The target is a methylated-DNA--protein-cysteine methyltransferase from Nitrospinota, or possibly one domain of it: MLIPLERSGSPKKLIYTTFNTPFGKTGVAVTPYGICRVVLSIQNESKFVEALKTTYHSPKKQPRQLIDIEKEFHLYFSGKLKNFSFNPDLRQGTNFQRRVWKKLTFIPFGETRSYQWLAVAIYRPKACRAVGNANGKNPTPIIIPCHRVIQKNGGLGGFTGGTHLKKYLLELEKKSNATFPY

The starting design is a helical minibinder of 91 residues: SRLEEVLDRGSDPEGRAEFLAAELYRLEDDDDPDEEETEEMMDEADRLLALASPEEIARLEREMAEAGGPAEALLALFRLLAEVYQRQKGQ

The two are predicted to dock like this:
């Protein structure tokens, strides 16, 4: 269950870490309400922190406090973890964005759905373009599995960081289901 | 709730679900939709879906994948909502 969002108050302090993945260096930031930002392939830590500062106050690097999140990402990339135990903090999204992102969590590991499916699933059957835009603005990829949504014809659509990352994630999940079934 | 009120009306819950799906589809084209009312219905629908069995969800997923378009997929969803609602009401 997603953490309820607060609509008032000043930006919360957050902590972050970076660690290596098959995509290079991945950045993860956390508030007291959950994981608020994942960047799968950062150019460098300075740019990751600058991006965090557009929304959050005083990011602090705390790798030790976030080691369990890092461990779950490593298990995920090794194909041994299908469900993360950490909740996302989606308070910076609009109501529409949060409805889209919440529904994404219903797509099982190793499966895909179309953008049309996602639009219907949030009761907005004509909103495929808006759904695609919201899917692309997901602040916590992998945690919220936006990569599992593809075009009805099988095309990948877009993906922040490049469609090669999306293809990698889909192939990883497909291979993991064949090796480590539910 | 408005979703439950419509589903309770009369003896044809599947027909009422189909009417609601068609009306939702039609109204989405309006420039002036009632956003607050739509969100309440979405929350009600999500609550009903949370009560569906794994078998019912698997059936819905197949029906949505096989649907010829978004209107047909929406109908499949609302039919399941009606089934879940009637089961919970009859218990």
């Amino acid at each position: 269950m997603l953490i309820p969002l607060e609509r008032s108050g000043s930006p919360k302090k957050l902590i972050y870490t970076t660690f290596n993945t098959p995509f290079g260096k991945t950045g993860v930031a956390v508030t007291p309400y959950g994981i608020c930002r994942v960047v799968l392939s950062i150019q460098n830590e300075s740019k990751f922190v600058e991006a965090l500062k557009t929304t959050y106050h005083s990011p602090k690097k705390q790798p030790r406090q976030l080691i369990d999140i890092e461990k779950e990402f490593h298990l995920y990339f090794s194909g041994k973890l299908k469900n993360f135990s950490f909740n996302p903090d989606l308070r910076q999204g609009t109501n529409f964005q949060r409805r889209v992102w919440k529904k994404l969590t219903f797509i099982p590991f190793g499966e895909t759905r179309s953008y049309q499916w996602l639009a219907v699933a949030i009761y907005r059957p004509k909103a495929c373009r808006a759904v695609g835009n919201a899917n692309g603005k997901n602040p916590t990829p992998i945690i919220i599995p936006c990569h599992r949504v593809i075009q009805k014809n099988g095309g990948l659509g877009g993906f922040t960081g490049g469609t090669h990352l999306k293809k990698y994630l889909l192939e990883l999940e497909k291979k993991s289901n064949a090796t480590f079934p539910y | 709730s408005r979703l439950e009120e419509v589903l309770d009306r009369g003896s044809d819950p599947e027909g009422r679900a189909e009417f609601l799906a068609a009306e939702l589809y039609r109204l989405e084209d309006d420039d002036d939709p009632d956003e607050e009312e739509t969100e309440e219905m979405m929350d009600e629908a999500d609550r009903l879906l949370a009560l569906a069995s794994p078998e019912e969800i698997a059936r819905l997923e197949r029906e949505m994948a096989e649907a010829g378009g978004p209107a047909e997929a929406l109908l499949a969803l609302f039919r399941l909502l009606a089934e879940v609602y009637q089961r919970q009401k009859g218990q």

The site on the target combines basic side chains (R99, K103, R113, R124, K126 and K152) with nonpolar and aromatic ones (W117, V120, Y123 and P125). Binder helix 2 lies against the target loop running from Y123 to K126, and helix 3 faces R99, K103 and Y123. Helix 4 meets R113, W117 and V120, while helix 5 covers Q116, V120, Y123 and P125. Residues numbered above 91 always belong to the target, and all others named here belong to the binder.

None of these binders has been made or assayed; every structure and binding effect is a prediction. Each variant is built from, and compared with, the best design so far, called the incumbent.

## Variant 1: E35Q+L81I

E35Q+L81I is predicted to be advantageous. Binder position 35 has no lasting contact with the target as either glutamate or glutamine. On helix 5, I81 just reaches target Y123, which the leucine did not, and nearby L77 gains packing against target V120. A closer nonpolar fit along this helix may explain the gain, although neither edit is tried alone. Both are carried forward in the new incumbent.

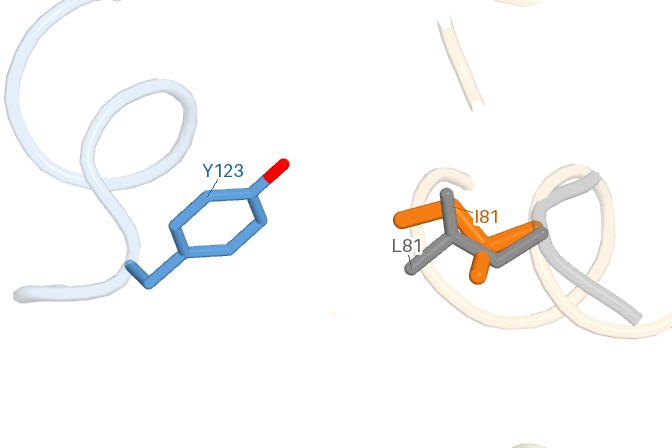
L81I beside target Y123, with the old side chain in gray, the new one in orange and the target's residues in blue. Throughout, dashed lines are the polar contacts of just the one model drawn; the text follows the consensus of the predictions, so the two can differ.

## Variant 2: E28Y

With E28Y, predicted affinity decreases. The glutamate on helix 2 lies against target R124 and K126, forming a salt bridge with the first and a hydrogen bond to the backbone of the second. Tyrosine retains only the packing on R124. Among other shifts, binder D29 loses its salt bridge with K126 and L24 leaves Y123. An aromatic ring appears to be a poor substitute for a carboxylate at this basic loop.

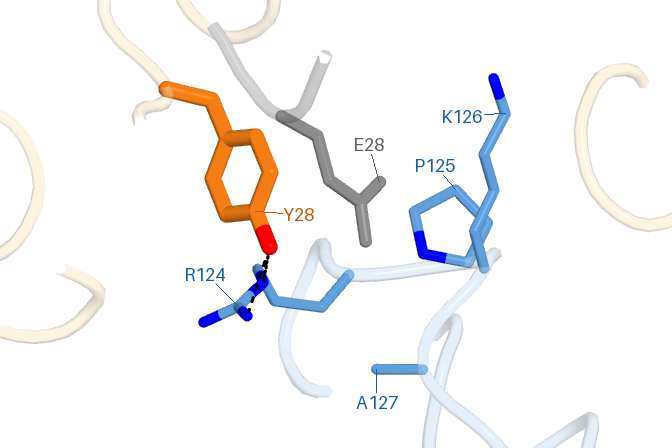
E28Y with target R124, P125, K126 and A127.

## Variant 3: A65E+A73H

The A65E+A73H variant is predicted to bind much more weakly. On helix 4, position 65 trades a glancing contact with target K152 for equally light ones with R113 and W117. On helix 5, H73 still rests on target V120, as the alanine did, and adds a hydrogen bond to Q116. Some contacts form elsewhere, but binder D29 loses K126 and A67 loses its backbone hydrogen bond to K152. The larger histidine may shift the binder's seating, though A65E could share the blame.

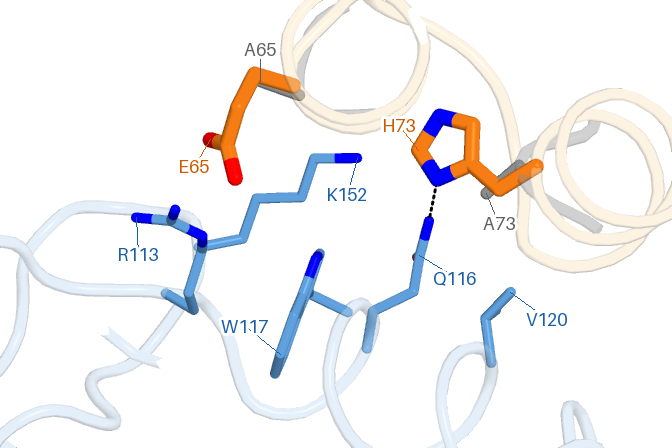
A73H and A65E among target R113, Q116, W117, V120 and K152.

## Variant 4: A65S

A65S is predicted to be tolerated, with no clear gain. Serine, like alanine, only grazes target K152, so the added hydroxyl seems to have little to do at this edge of the interface. The incumbent keeps A65.

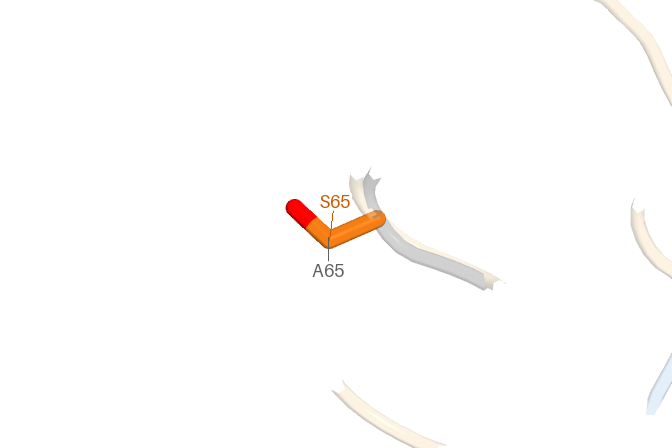
A65S, with no target residue near enough to be drawn.

## Variant 5: Y25I+A67W

Predicted affinity decreases sharply with Y25I+A67W. The tyrosine on helix 2 lies against target P125 and K126, whereas isoleucine only brushes K126. In the binder loop before helix 5, A67 makes a backbone hydrogen bond to target K152, but tryptophan holds no stable contact despite its size. Both positions give something up, and this pair cannot show which loss matters more.

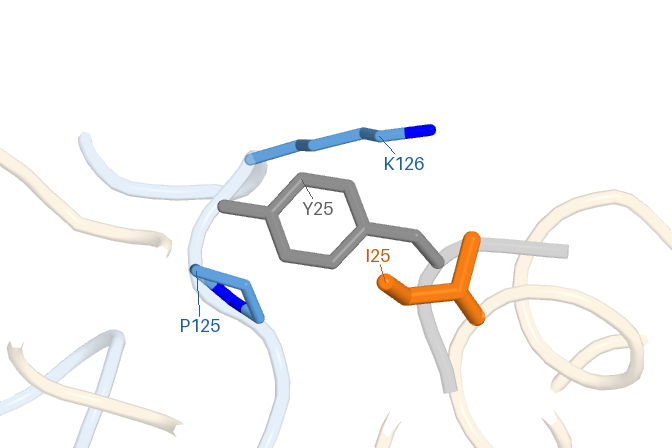
Y25I next to target P125 and K126.

## Variant 6: L77E

L77E is predicted to be severely damaging. Leucine on helix 5 spans target V120 and Y123. Glutamate keeps only the Y123 contact, and the bond from binder A67 to K152 also disappears, although L74 now reaches Y123. The likely cost is that of taking a charge out of water and placing it on a nonpolar patch, however basic the surrounding site may be.

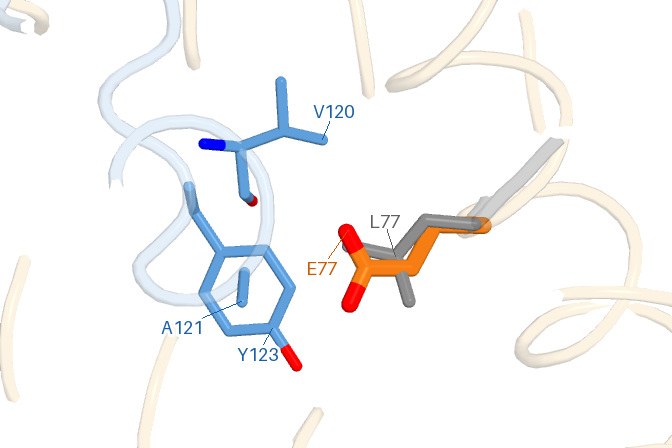
L77E facing target V120, A121 and Y123.

## Variant 7: F78M

The F78M variant is predicted to bind more tightly. Both phenylalanine and methionine pack from helix 5 against target Y123, so the direct contact does not explain the difference. Elsewhere, binder L74 gains packing on target P125, and E39 gains a backbone hydrogen bond with R99. A flexible side chain may let the helices settle better than a rigid ring does. F78M joins E35Q and L81I in the incumbent.

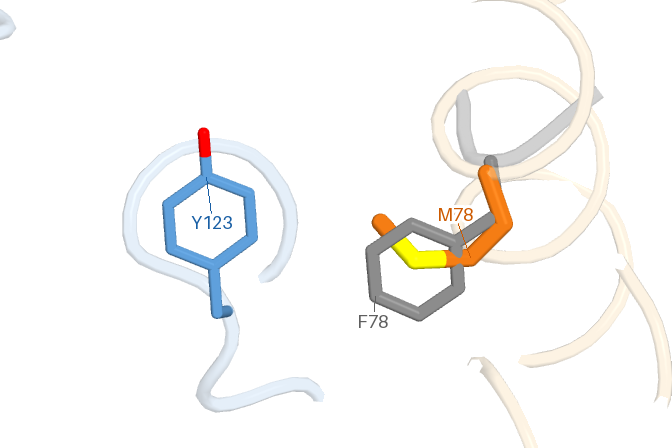
F78M beside target Y123.

## Variant 8: M42I+G69Y

M42I+G69Y brings a large decrease in predicted affinity. From helix 3, methionine reaches target R99, Y123 and R124, while the shorter, branched isoleucine misses R124. The backbone hydrogen bonds linking binder E39 to R99 and D46 to Y123 are lost as well. In the loop, G69 skims target Q116 and K152, and tyrosine skims only Q116. Poorer helix 3 packing and the loss of glycine's backbone freedom are both plausible causes.

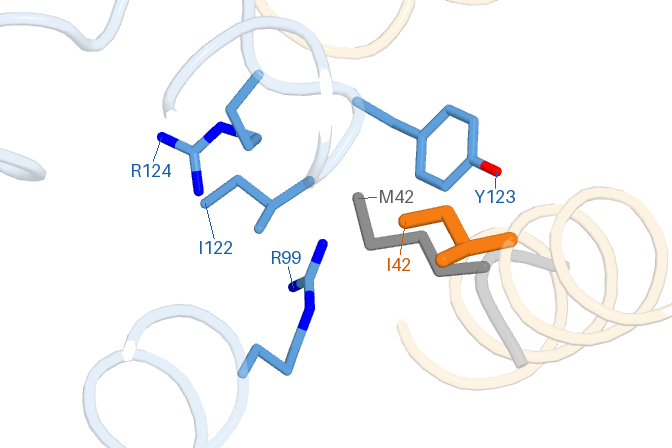
M42I with target R99, I122, Y123 and R124.

## Variant 9: Y25F+D46K

Together, Y25F+D46K are predicted to be highly damaging. The variant cannot be placed reliably on the target, so its contacts are unknown. In the incumbent, D46 on helix 3 forms salt bridges with target R99 and K103 and hydrogen bonds with Y123. Lysine would bring a positive charge to those basic residues. This seems a likelier cause than removing the hydroxyl from Y25, which sits on P125 and K126, but the edits are not separated.

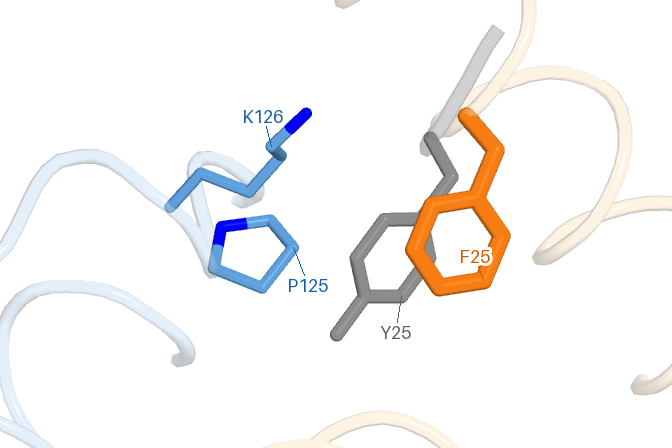
Y25F near target P125 and K126, with the variant laid onto the earlier design's pose.

## Variant 10: D43L+L74S

The binder carrying D43L+L74S is predicted to bind more weakly. Leucine on helix 3 cannot replace the salt bridge from D43 to target R99. Binder E39 also loses its bonds to that arginine, and M42 leaves R124. On helix 5, serine keeps the contact of L74 with target P125 but not with V120. Either the lost charge pairing or the reduced nonpolar cover could account for the result.

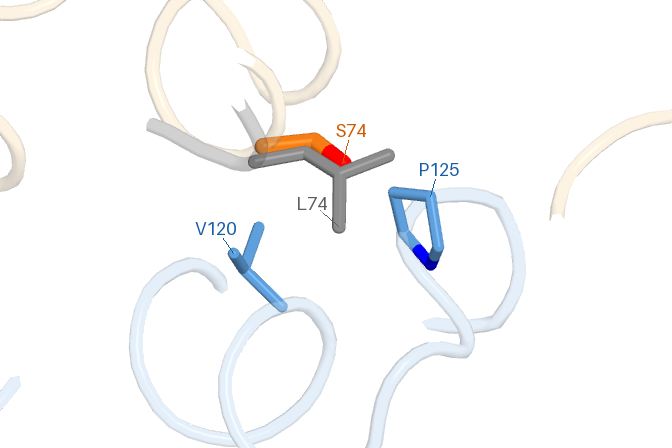
L74S opposite target V120 and P125.

## Variant 11: G69Q

G69Q leaves predicted affinity essentially unchanged and is not adopted. Glutamine keeps a faint contact with target Q116 and drops the one with K152, while binder E39 loses its backbone hydrogen bond with R99. The loop apparently does not require glycine. The earlier loss with M42I+G69Y therefore more likely reflects M42I or something particular to tyrosine.

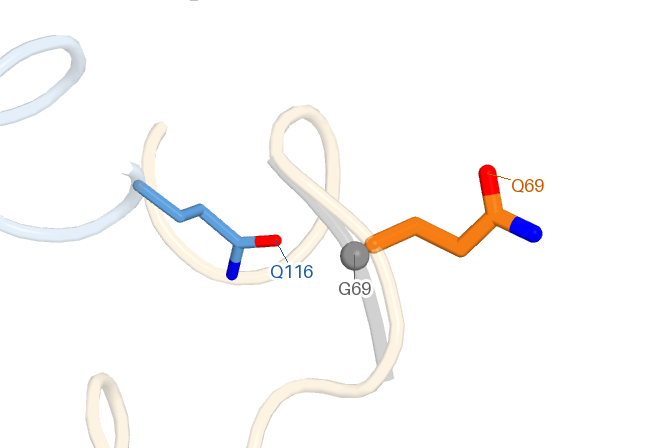
G69Q near target Q116.

## Variant 12: E61V

E61V is predicted to be tolerated. Glutamate on helix 4 makes a salt bridge with target R113 and a hydrogen bond to W117, whereas valine simply packs against R113. Such polar bonds can be worth little when water competes for them, and the new packing may make up the difference. With no advantage to the edit, E61 stays.

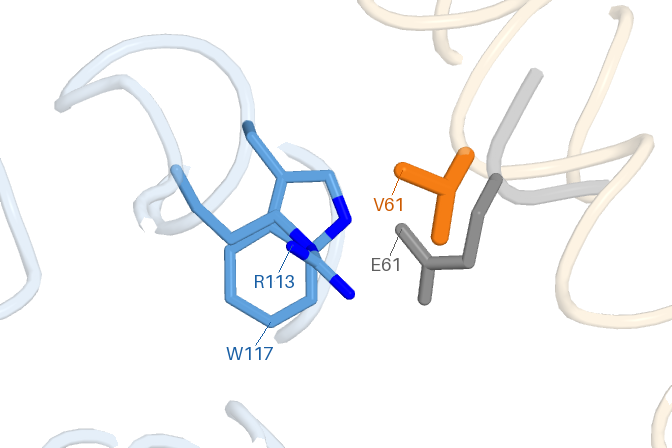
E61V alongside target R113 and W117.

## Variant 13: Y25L

The Y25L variant is predicted to bind about as tightly as the incumbent, which is retained. Leucine makes only light contact with target P125 and K126, where tyrosine packed against both, so the ring seems dispensable. This turns suspicion toward A67W in Y25I+A67W, although isoleucine branches closer to the backbone and may suit the helix less well than leucine.

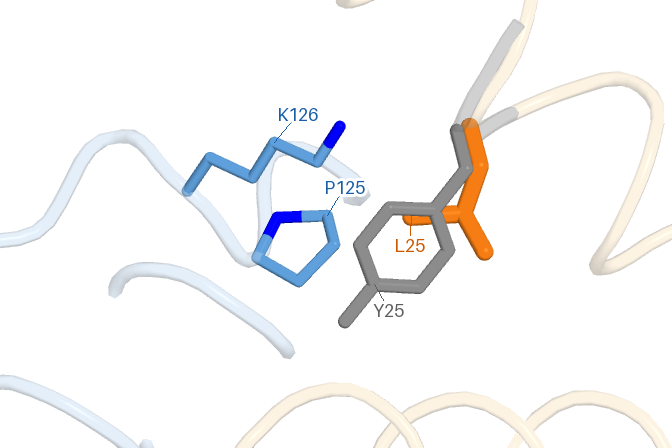
Y25L next to target P125 and K126.

## Variant 14: D46E+E61A

For D46E+E61A, predicted affinity decreases greatly. E46 preserves the salt bridge with target K103, along with packing and a hydrogen bond at Y123. It loses the salt bridge with R99 and the backbone hydrogen bond with Y123. A61 scarcely reaches target R113 and W117, the glutamate's former partners. Binder P70 and L74 also come away from P125, and A67 from K152, so the disturbance extends beyond the edited helices.

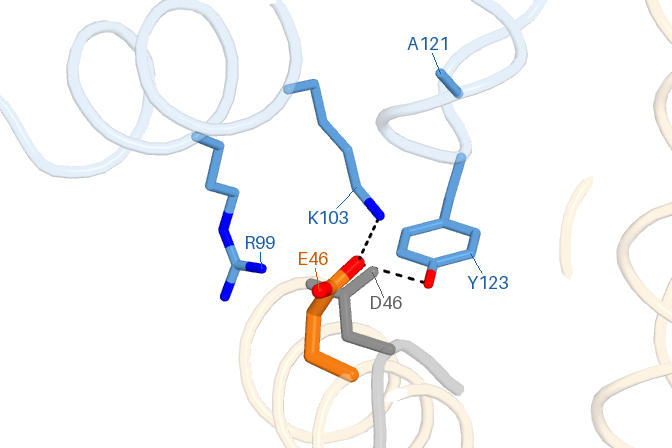
D46E, from the paired edits, with target R99, K103, A121 and Y123.

## Variant 15: P70A

P70A is predicted to be neutral. At the start of helix 5, alanine packs against target Q116 and P125 as proline does, and it adds a backbone hydrogen bond to Q116. The preserved packing probably explains the tolerance, while the extra bond brings no evident benefit. The incumbent keeps proline.

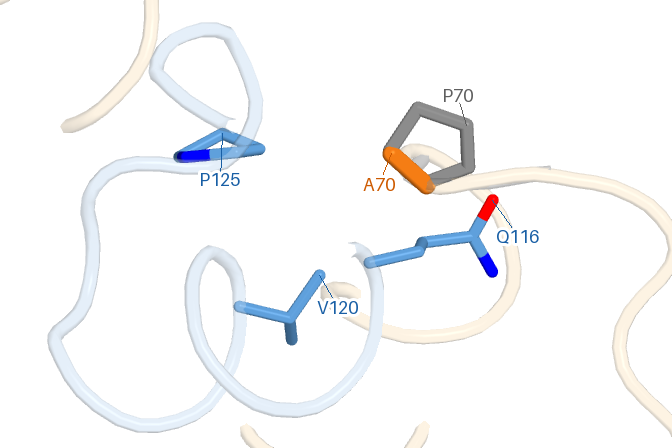
P70A with target Q116, V120 and P125.

## Variant 16: D46E

On its own, D46E is predicted to be damaging. Glutamate again holds target K103 and part of the interaction with Y123, but loses the R99 salt bridge and the backbone hydrogen bond with Y123. Since the charge is unchanged, the extra methylene probably misplaces the carboxylate. The loss is smaller than with D46E+E61A, suggesting that alanine at 61 adds a cost in that setting, even though valine alone is tolerated.

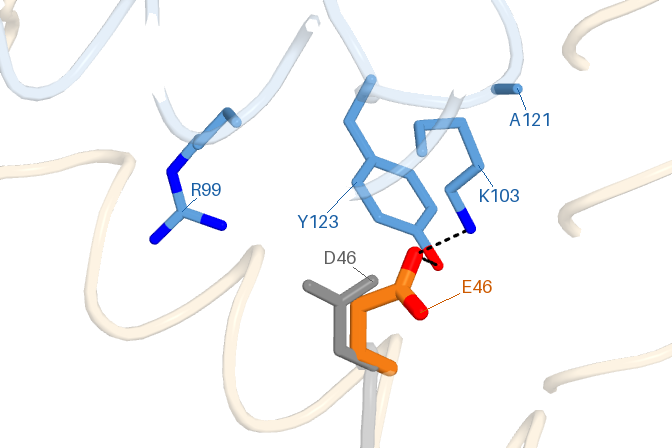
D46E as a single edit, with target R99, K103, A121 and Y123.

## Variant 17: Y25P+M64W

Y25P+M64W is predicted to make the design bind far more weakly. Proline gives up the tyrosine's contacts with target P125 and K126, and binder E28 and D29 both lose their bonds to K126. On helix 4, tryptophan keeps the methionine's packing on target W117 and V120 and extends to A121. Distortion of helix 2 by proline is a reasonable inference, but a cost from the bulky tryptophan cannot be excluded.

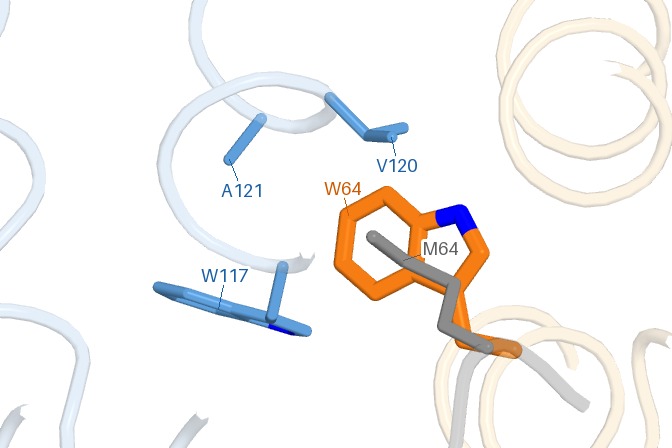
M64W against target W117, V120 and A121.

## The final design and what the target favors

The best design is E35Q+F78M+L81I, which is predicted to bind far more tightly than the start: SRLEEVLDRGSDPEGRAEFLAAELYRLEDDDDPDQEETEEMMDEADRLLALASPEEIARLEREMAEAGGPAEALLALMRLIAEVYQRQKGQ

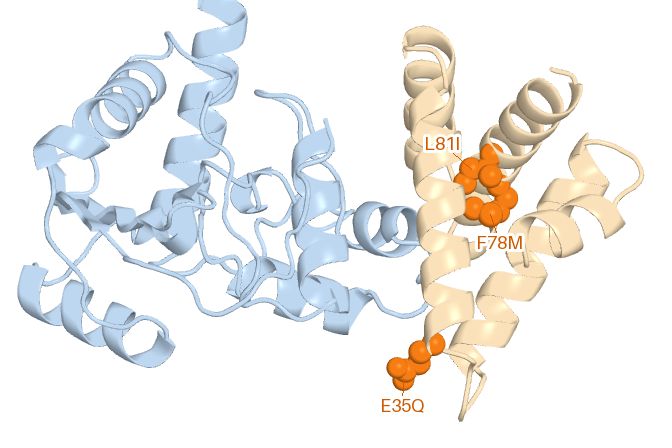
The whole final complex, with the target in pale blue, the binder in pale orange and the side chains that differ from the start as orange spheres.

The predictions favor a nonpolar surface around target Y123, V120 and P125. In the confidently modelled final interface, binder L24, M42, A45, L77, M78 and I81 gather around Y123, while M64, A73, L74 and L77 cover V120, and L74 also meets P125. Leucine is strongly preferred to glutamate at 77, and methionine is preferred to phenylalanine at 78. Support for isoleucine at 81, methionine at 42, leucine at 74 and a small residue at 73 comes only from paired edits.

Around this patch, the predictions favor accurately placed acidic side chains. Binder position 46 does best with aspartate, which engages target R99, K103 and Y123 together, and position 28 with glutamate, which holds R124 and the backbone of K126. Binder D29, E39 and D43 add salt bridges whose separate worth is unknown. Positions 25, 61, 65, 69 and 70 are more permissive, each accepting a substitution without predicted gain or loss.

The clearest things to avoid are a negative charge at 77, an aromatic ring in place of E28 and a longer acid at 46. The paired edits also caution against a positive charge at 46, proline within helix 2 and bulky rings at 67, 69 or 73.